Mutating a minibinder against a DP-EP family protein

The target is a DP-EP family protein from Aquimonas: MSQSISVSINGAFPDYGIAFSAEPSPVKQGKTETITYTMISRGFRIVGINVQRHPFDTSDQLTWAIPADQQSLILTDVNADPKQSIFCFEIVFSDTYGNQFSSKDPQVENDGIPPT

The starting minibinder is: DFERLYELMERNIPFEVYVNGELFFLYIYDGRSGVLYNFSDDPEERRYFRRFFRRFREWRRRR

Predicted complex (target, then binder):
């Protein structure tokens, strides 16, 4: 149904450390889950996400939104694909000075249909 | 030769891995994000897929 992950940032530009409270649990085949990343460190915004759907994937499995306050990233994962996959994406952040930086650690795993 | 595949993933280079002429893994990437697909139907290979990706994350963190 839903998963919540806190994002914390420490250090100083350009050497920010980015930590996530957990990795999302795999989304079971046939389920839709919302995975929300919430910024808990002051002075930072979530400004973007880089994720691409492969041309062979005909489902709209992973969609996203960033609310206007830029303090969260809301992923909606609709696992309708029979294949097991891991979506690797990049979350882009900004500090109060407009310096952008990113993390490639985020991922979402979609379980496939169990083998017969 | 997992380290070669990990370097491709880290450098955002797409790849396909075939076993016995059948597609096994597919990595796609557009320069900033990627998806790793497991085309195997075998339960053992599904666990292997998760282990492969976990080792990639560990390898990346140690660099």
């Amino acid at each position: 149904m839903s998963q919540s992950i806190s994002v914390s940032i420490n250090g100083a530009f350009p050497d920010y450390g980015i930590a996530f409270s957990a990795e999302p649990s795999p989304v079971k085949q046939g389920k839709t889950e919302t995975i929300t990343y919430t910024m808990i460190s002051r002075g930072f915004r979530i400004v973007g996400i880089n994720v691409q759907r492969h041309p062979f994937d005909t489902s709209d499995q992973l969609t996203w939104a960033i609310p206007a306050d830029q303090q969260s990233l809301i992923l909606t994962d609709v696992n309708a694909d029979p294949k097991q996959s891991i979506f690797c994406f990049e979350i882009v952040f900004s500090d109060t000075y407009g310096n952008q930086f990113s993390s490639k650690d985020p991922q979402v795993e979609n379980d496939g249909i169990p083998p017969t | 030769d997992f380290e070669r595949l990990y370097e491709l993933m880290e450098r955002n280079i797409p790849f396909e891995v075939y076993v016995n002429g059948e597609l096994f893994f597919l990595y796609i990437y557009d320069g900033r994000s990627g998806v790793l697909y497991n085309f195997s139907d075998d339960p053992e290979e599904r666990r292997y897929f998760r282990r492969f990706f976990r080792r990639f994350r560990e390898w990346r963190r140690r660099r």

All structures and outcomes here are computed predictions, and none has been tested in the lab.

What does R46A do in the binder's second helix? The modelled interaction is essentially unchanged, so the starting design remains the running best. The binder has no reliable placement on the target with either the long, positive arginine or the small alanine, so this says little about what the position could contribute once docked.

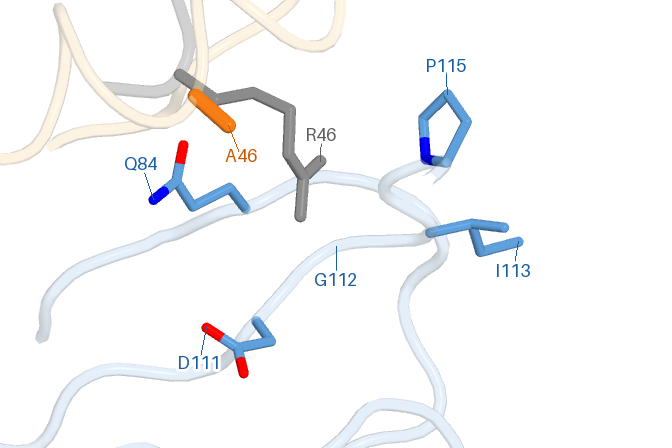
R46A near the target's Gln84, Asp111 and Gly112, with the old side chain in gray, the new one in orange and target residues in blue. Throughout, dashed lines are the polar contacts of just the one model drawn; the discussion ignores those that don't recur across predictions.

How does S33L fare in a binder loop? The modelled interaction gets weaker. Leucine replaces a small hydroxyl-bearing side chain with a larger, greasy one that cannot hydrogen bond. Either size or polarity could matter, but neither version docks convincingly.

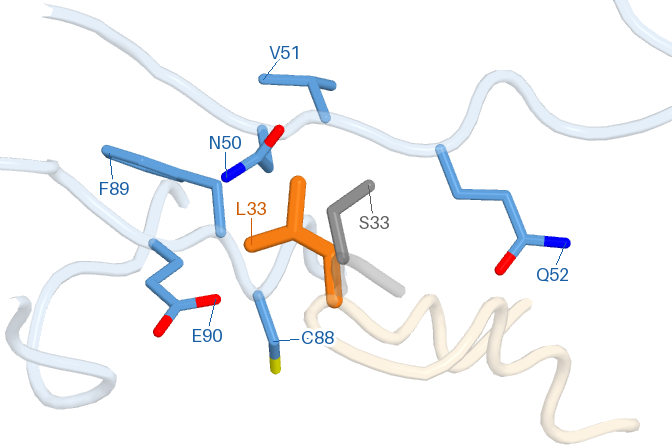
S33L with the target's Asn50, Gln52 and Phe89.

What about G34K, in the binder's third strand? This also weakens the modelled interaction. Lysine adds length and charge where glycine had no side chain, and restricts the backbone's freedom. With the placement uncertain before and after, no particular contact can be blamed.

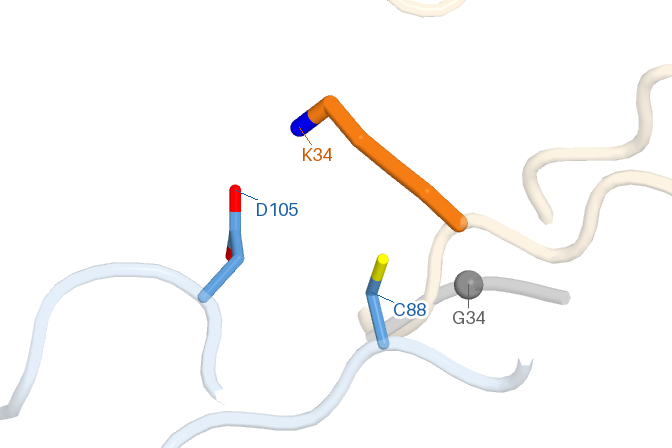
G34K with the target's Cys88 and Asp105.

Does R32K, in the binder's loop, make a difference? The predicted interaction stays about level, and the mutation is not kept. Both side chains are long and positive, and the binder's position remains unresolved with either.

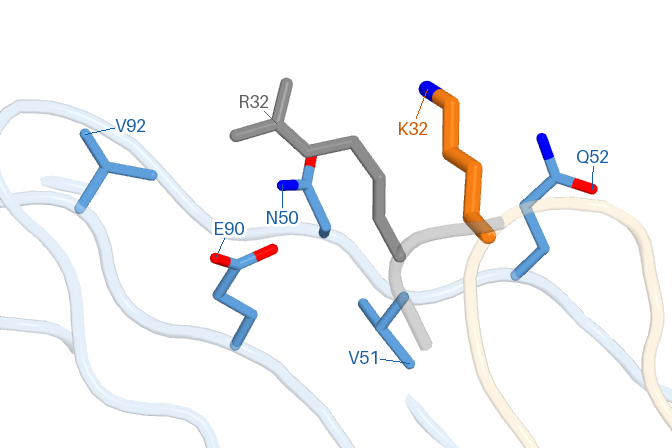
R32K with the target's Asn50, Gln52 and Glu90.

What happens with S33H? The modelled interaction is weaker than with serine, and there is still no dependable docking. Histidine can hydrogen bond, unlike leucine, yet both lose ground. That suggests polarity alone is not enough in this binder loop, and that bulk may be a problem.

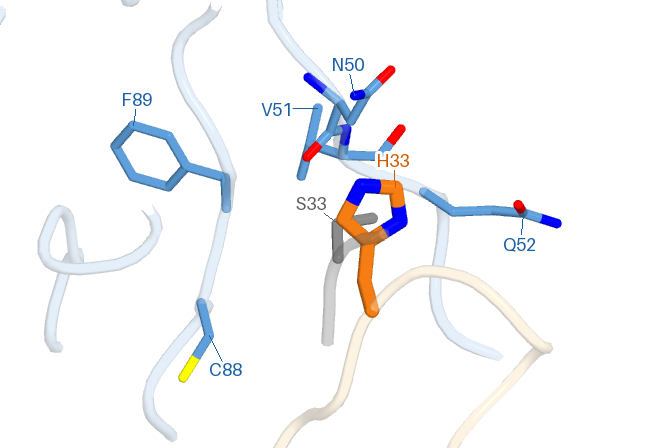
S33H with the target's Asn50, Gln52 and Phe89.

How does the binder's third strand take N38Q? The modelled interaction weakens. Glutamine keeps asparagine's amide group but holds it one carbon farther from the backbone. Reach may matter here, though there are no trustworthy contacts to confirm it.

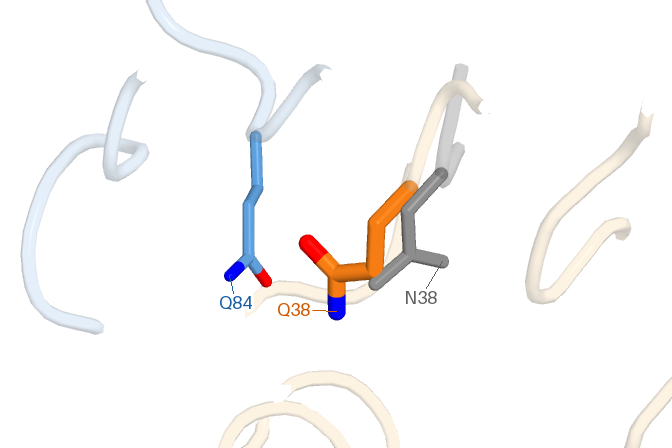
N38Q with the target's Gln84.

What does I28Y bring to the binder's second strand? There is no real change in the modelled interaction, so isoleucine stays. Trading a branched hydrocarbon for an aromatic ring with a hydroxyl leaves the binder just as unsettled on the target.

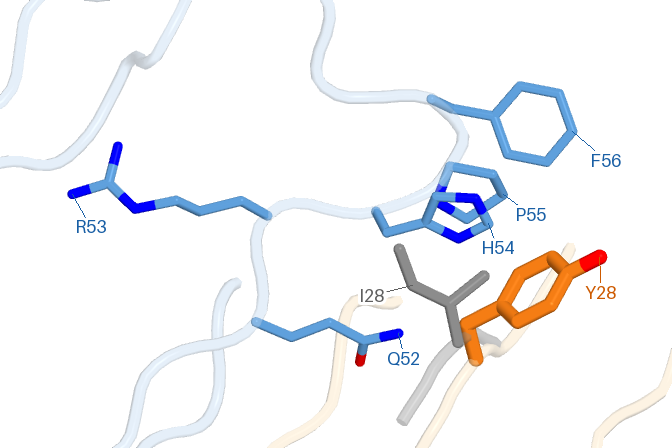
I28Y with the target's Gln52, Pro55 and Phe56.

And R57N, in the binder's second helix? The result is a weaker modelled interaction. Asparagine is shorter than arginine, uncharged and less suited to a helix. Any of these could be the cost, and without a credible docking they cannot be separated.

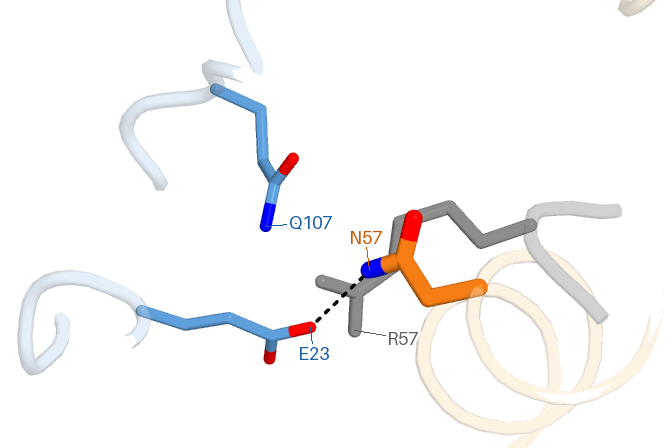
R57N with the target's Glu23 and Gln107.

What comes of N38D? The modelled interaction gets weaker, and the placement stays uncertain. Aspartate is about the size of asparagine, but is negative and lacks its hydrogen bond donor. Together with the glutamine result, this hints that binder position 38 prefers a neutral amide of asparagine's length.

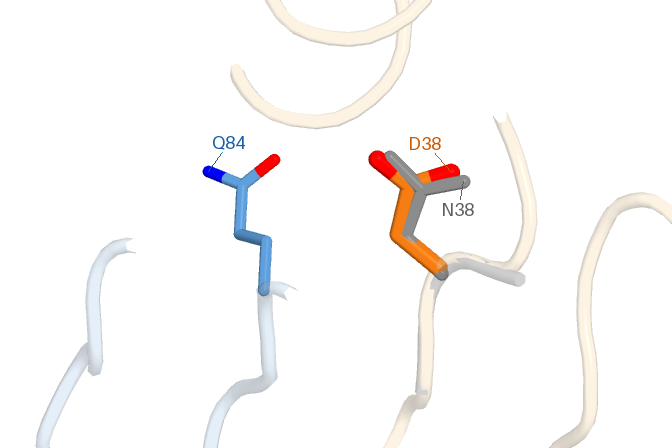
N38D with the target's Gln84.

How does F49W play out in the binder's second helix? It weakens the modelled interaction. Tryptophan keeps the aromatic character of phenylalanine in a larger ring system, which may be harder to accommodate. Neither design has an interface reliable enough to check that idea.

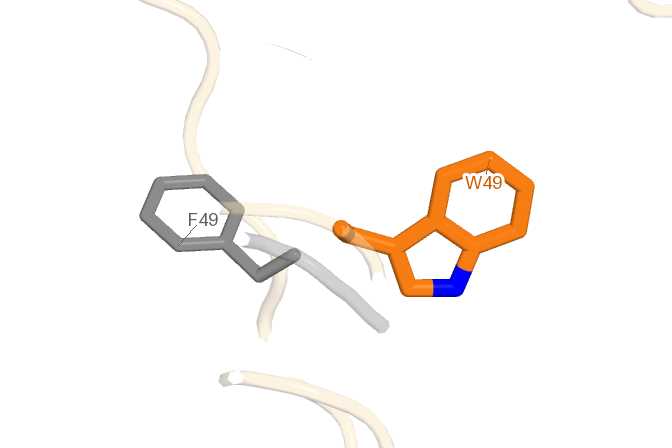
F49W with the old binder laid onto the new pose, and no target residue close enough to be drawn.

What does Y29T do in the binder's second strand? The modelled interaction gets stronger, and this design becomes the running best. The binder now has a credible placement, in which Thr29 only grazes the target's Gln52. So light a contact hardly explains the gain. Threonine branches close to the backbone and favors strands, so it may steady this part of the binder, or removing the tyrosine ring may make room for docking.

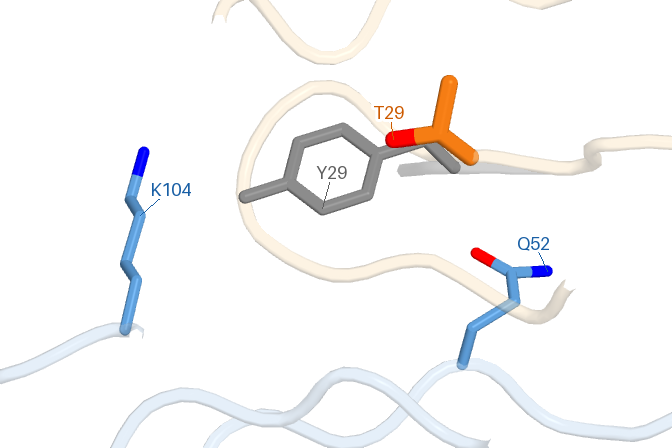
Y29T with the target's Gln52 and Lys104.

With Thr29 in place, what is the effect of L26I in the same strand? The modelled interaction becomes much stronger, and the mutation joins Y29T in the running best. Leucine and isoleucine both rest against the target's Phe56, so the visible changes lie elsewhere. The binder's Ser33 gains a hydrogen bond to the backbone of target Asn50 and a contact with target Phe89, while binder Leu36 meets target Ile86. The binder's Tyr37 and Phe49 lose touch with target Ser85, and its Arg50 stops leaning on target Glu109.

Like threonine, isoleucine is branched at its first side-chain carbon and suits a strand. A plausible reading is that it keeps the hydrophobic contact while adjusting how the binder's sheet sits against the target.

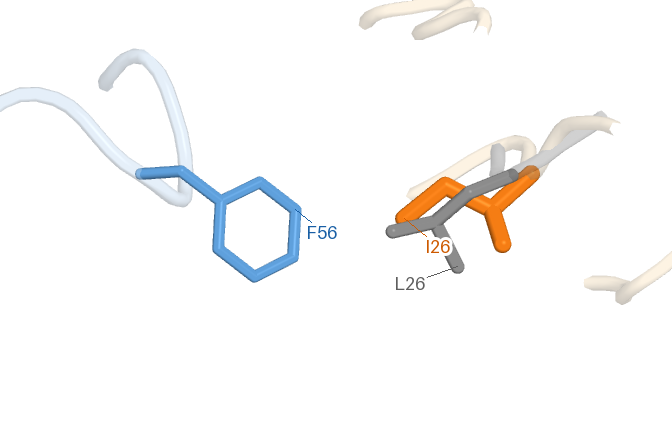
L26I with the target's Phe56.

What happens when the binder's second helix receives F53M? The modelled interaction gets much weaker. The binder's Phe53 lies against the target's Ile86, Cys88 and Gln107, whereas methionine keeps Ile86 and Gln107 but loses Cys88. Binder Leu36 also parts from target Ile86, binder Arg46 from target Gly112, and the salt bridge between binder Arg54 and target Glu109 breaks. A new hydrogen bond from binder Arg57 to target Gln107 does not make up for this. A flat, rigid ring probably covers this largely hydrophobic patch in a way that a thin, flexible chain cannot.

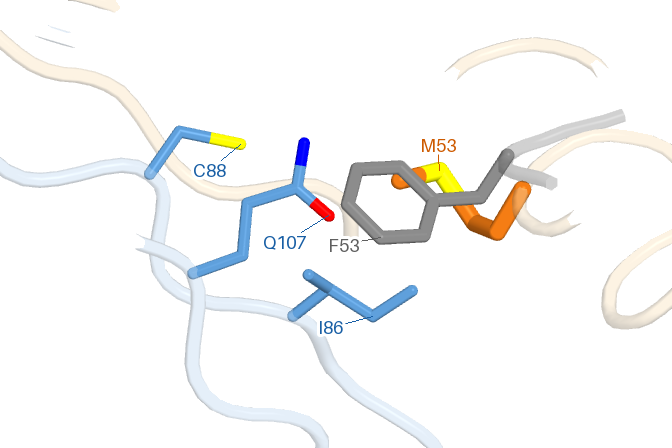
F53M with the target's Ile86, Cys88 and Gln107.

How does S33T compare with the running best? The modelled interaction is about as strong, so serine is retained. The binder's Ser33 hydrogen bonds to the target backbone at Asn50 and Gln52, and touches Val51 and Phe89. Threonine keeps the bond to Gln52 and sits against Asn50, Phe89 and Glu90. Nearby, the backbone of binder Arg32 gains a hydrogen bond to target Lys104, while binder Ile28 loses contact with target Gln52. Threonine is still small and still carries a hydroxyl, which may be why it is tolerated where leucine and histidine were not.

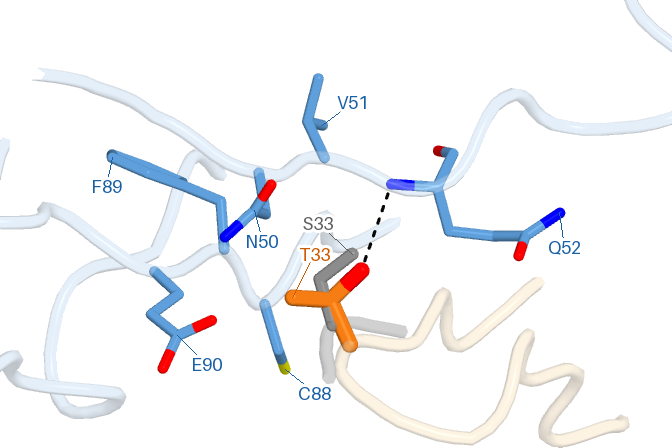
S33T with the target's Asn50, Gln52, Phe89 and Glu90.

What about F53Y in the binder's helix? The modelled interaction holds steady, and the running best keeps phenylalanine. Tyrosine covers the same target residues, Ile86, Cys88 and Gln107. The binder's Arg57 gains a salt bridge and a backbone-directed hydrogen bond with target Asp105, and binder Arg46 takes up contact with target Gln84 as binder Asn38 stops packing there. Set beside methionine, this points to the aromatic ring as the feature that matters, with the hydroxyl adding no clear benefit.

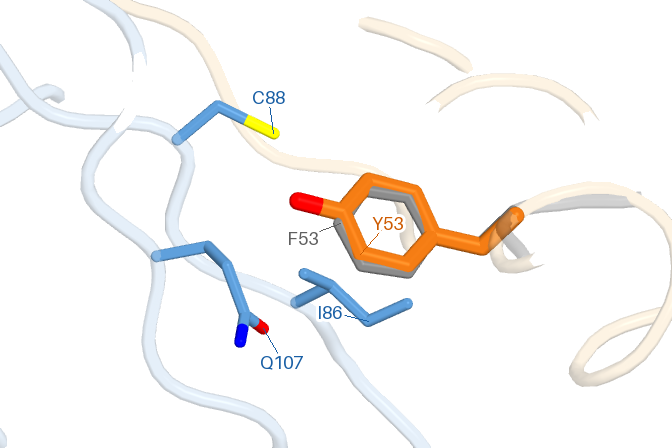
F53Y with the target's Ile86, Cys88 and Gln107.

What does L36A do in the binder's third strand? It makes the modelled interaction stronger and is carried forward with Y29T and L26I. The binder's Leu36 both hydrogen bonds backbone to backbone with the target's Ile86 and presses its side chain against it. Alanine keeps only the backbone bond. Meanwhile, binder Arg46 gains a salt bridge with target Asp111, lies against target Gln84 and hydrogen bonds to it through its own backbone. Binder Phe53 stops packing against target Gln107, and the salt bridge from binder Arg54 to target Glu109 is lost.

The strand pairing seems to matter more here than the leucine side chain does. Trimming it may let the binder's helix settle differently against the target, which would account for Arg46's new partners.

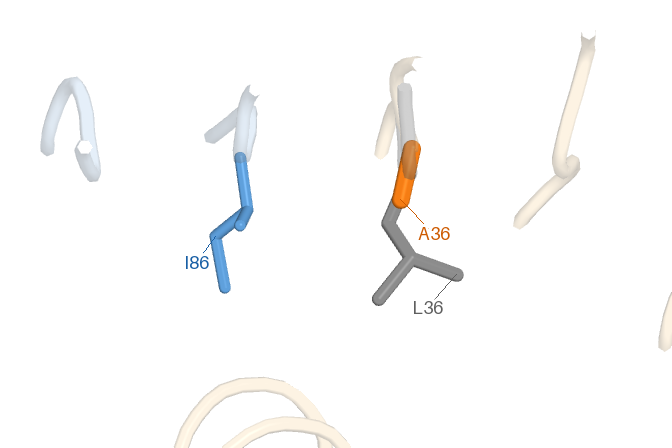
L36A with the target's Ile86.

How does the binder's loop respond to S33Q? The modelled interaction weakens. In the running best, Ser33 hydrogen bonds to the backbone of the target's Asn50 and Gln52 and nestles against Asn50 and Val51. Glutamine gives up those bonds for one to target Glu90, and touches Asn50, Phe89 and Glu90. It seems to reach past the backbone groups that a short hydroxyl can engage. This fits the other substitutions here, since only threonine has matched serine.

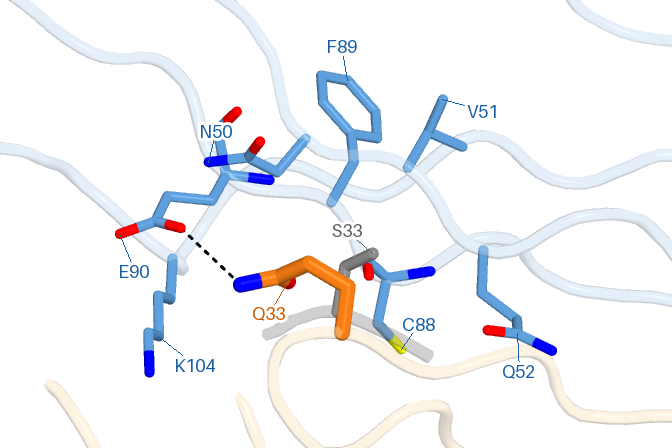
S33Q with the target's Asn50, Gln52, Phe89 and Glu90.

What does R61V change near the end of the binder's second helix? The modelled interaction stays much the same, and the mutation is not adopted. Arg61 forms a salt bridge with the target's Asp105, which valine merely brushes, and binder Ser33 also loses its packing against target Asn50. The salt bridge appears dispensable, perhaps because charges near a helix end are often well hydrated and gain little from pairing.

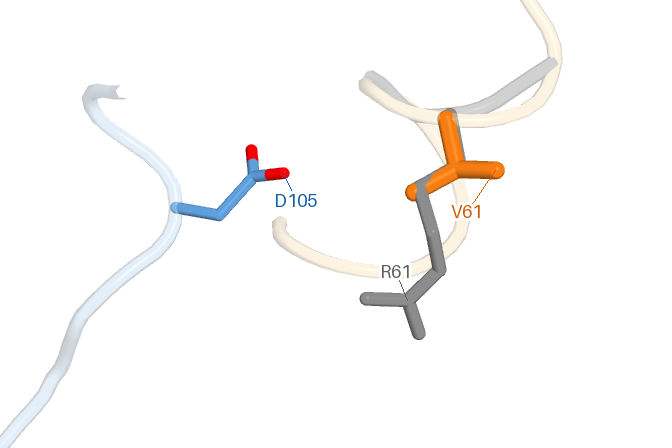
R61V with the target's Asp105.

The best design overall carries L26I+Y29T+L36A. Its modelled interaction is much stronger than that of the starting design, and its interface is predicted with confidence.

Its sequence is: DFERLYELMERNIPFEVYVNGELFFIYITDGRSGVAYNFSDDPEERRYFRRFFRRFREWRRRR

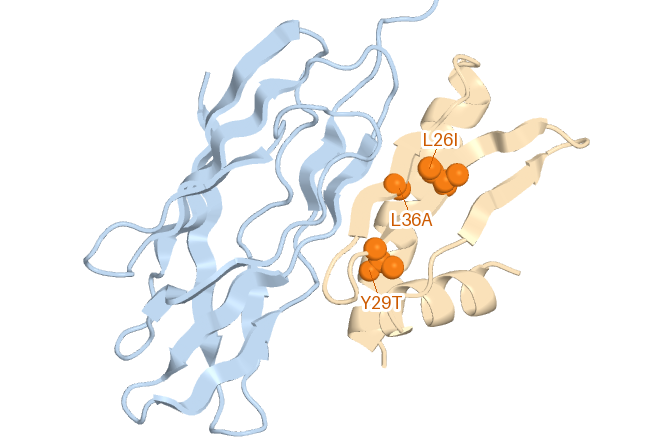
The whole final complex, with the target in pale blue, the binder in pale orange and the side chains that differ from the start as orange spheres.

What does this target want from a binder? The predictions favor a strand that pairs with its own, with binder Gly34, Ala36 and Asn38 making backbone hydrogen bonds to target Cys88, Ile86 and Gln84. Alanine is preferred to leucine at 36. Lysine at 34 and glutamine or aspartate at 38 look best avoided, although they were tried only before the binder had a reliable placement. In the supporting strand, the branched Ile26 and Thr29 are favored, apparently more for positioning the binder than for their own contacts.

Beside the paired strand, the binder's Ile28, Val35, Tyr37 and Phe39 cover the target's surface around Gln52, Pro55 and Phe56 with hydrophobic and aromatic side chains. At binder position 33, the predictions favor a small hydroxyl residue, serine or threonine, that can bond to the target backbone around Gln52. Leucine, histidine and glutamine all fare worse. In the helix, position 53 calls for an aromatic ring over target Ile86 and Cys88, with methionine a costly substitute. Binder Phe49 also rests on target Ile86, and enlarging it to tryptophan was unfavorable in the starting design.

Salt bridges complete the modelled interface: binder Arg46 with target Asp111, binder Arg50 with target Glu109 and Asp111, binder Arg57 with target Glu23, and binder Asp41 with target Lys83. Their individual worth is uncertain, and the one from binder Arg61 to target Asp105 can go at no clear cost. Above all, the predictions favor a well-seated strand, a compact hydroxyl in the loop and an aromatic anchor on the helix.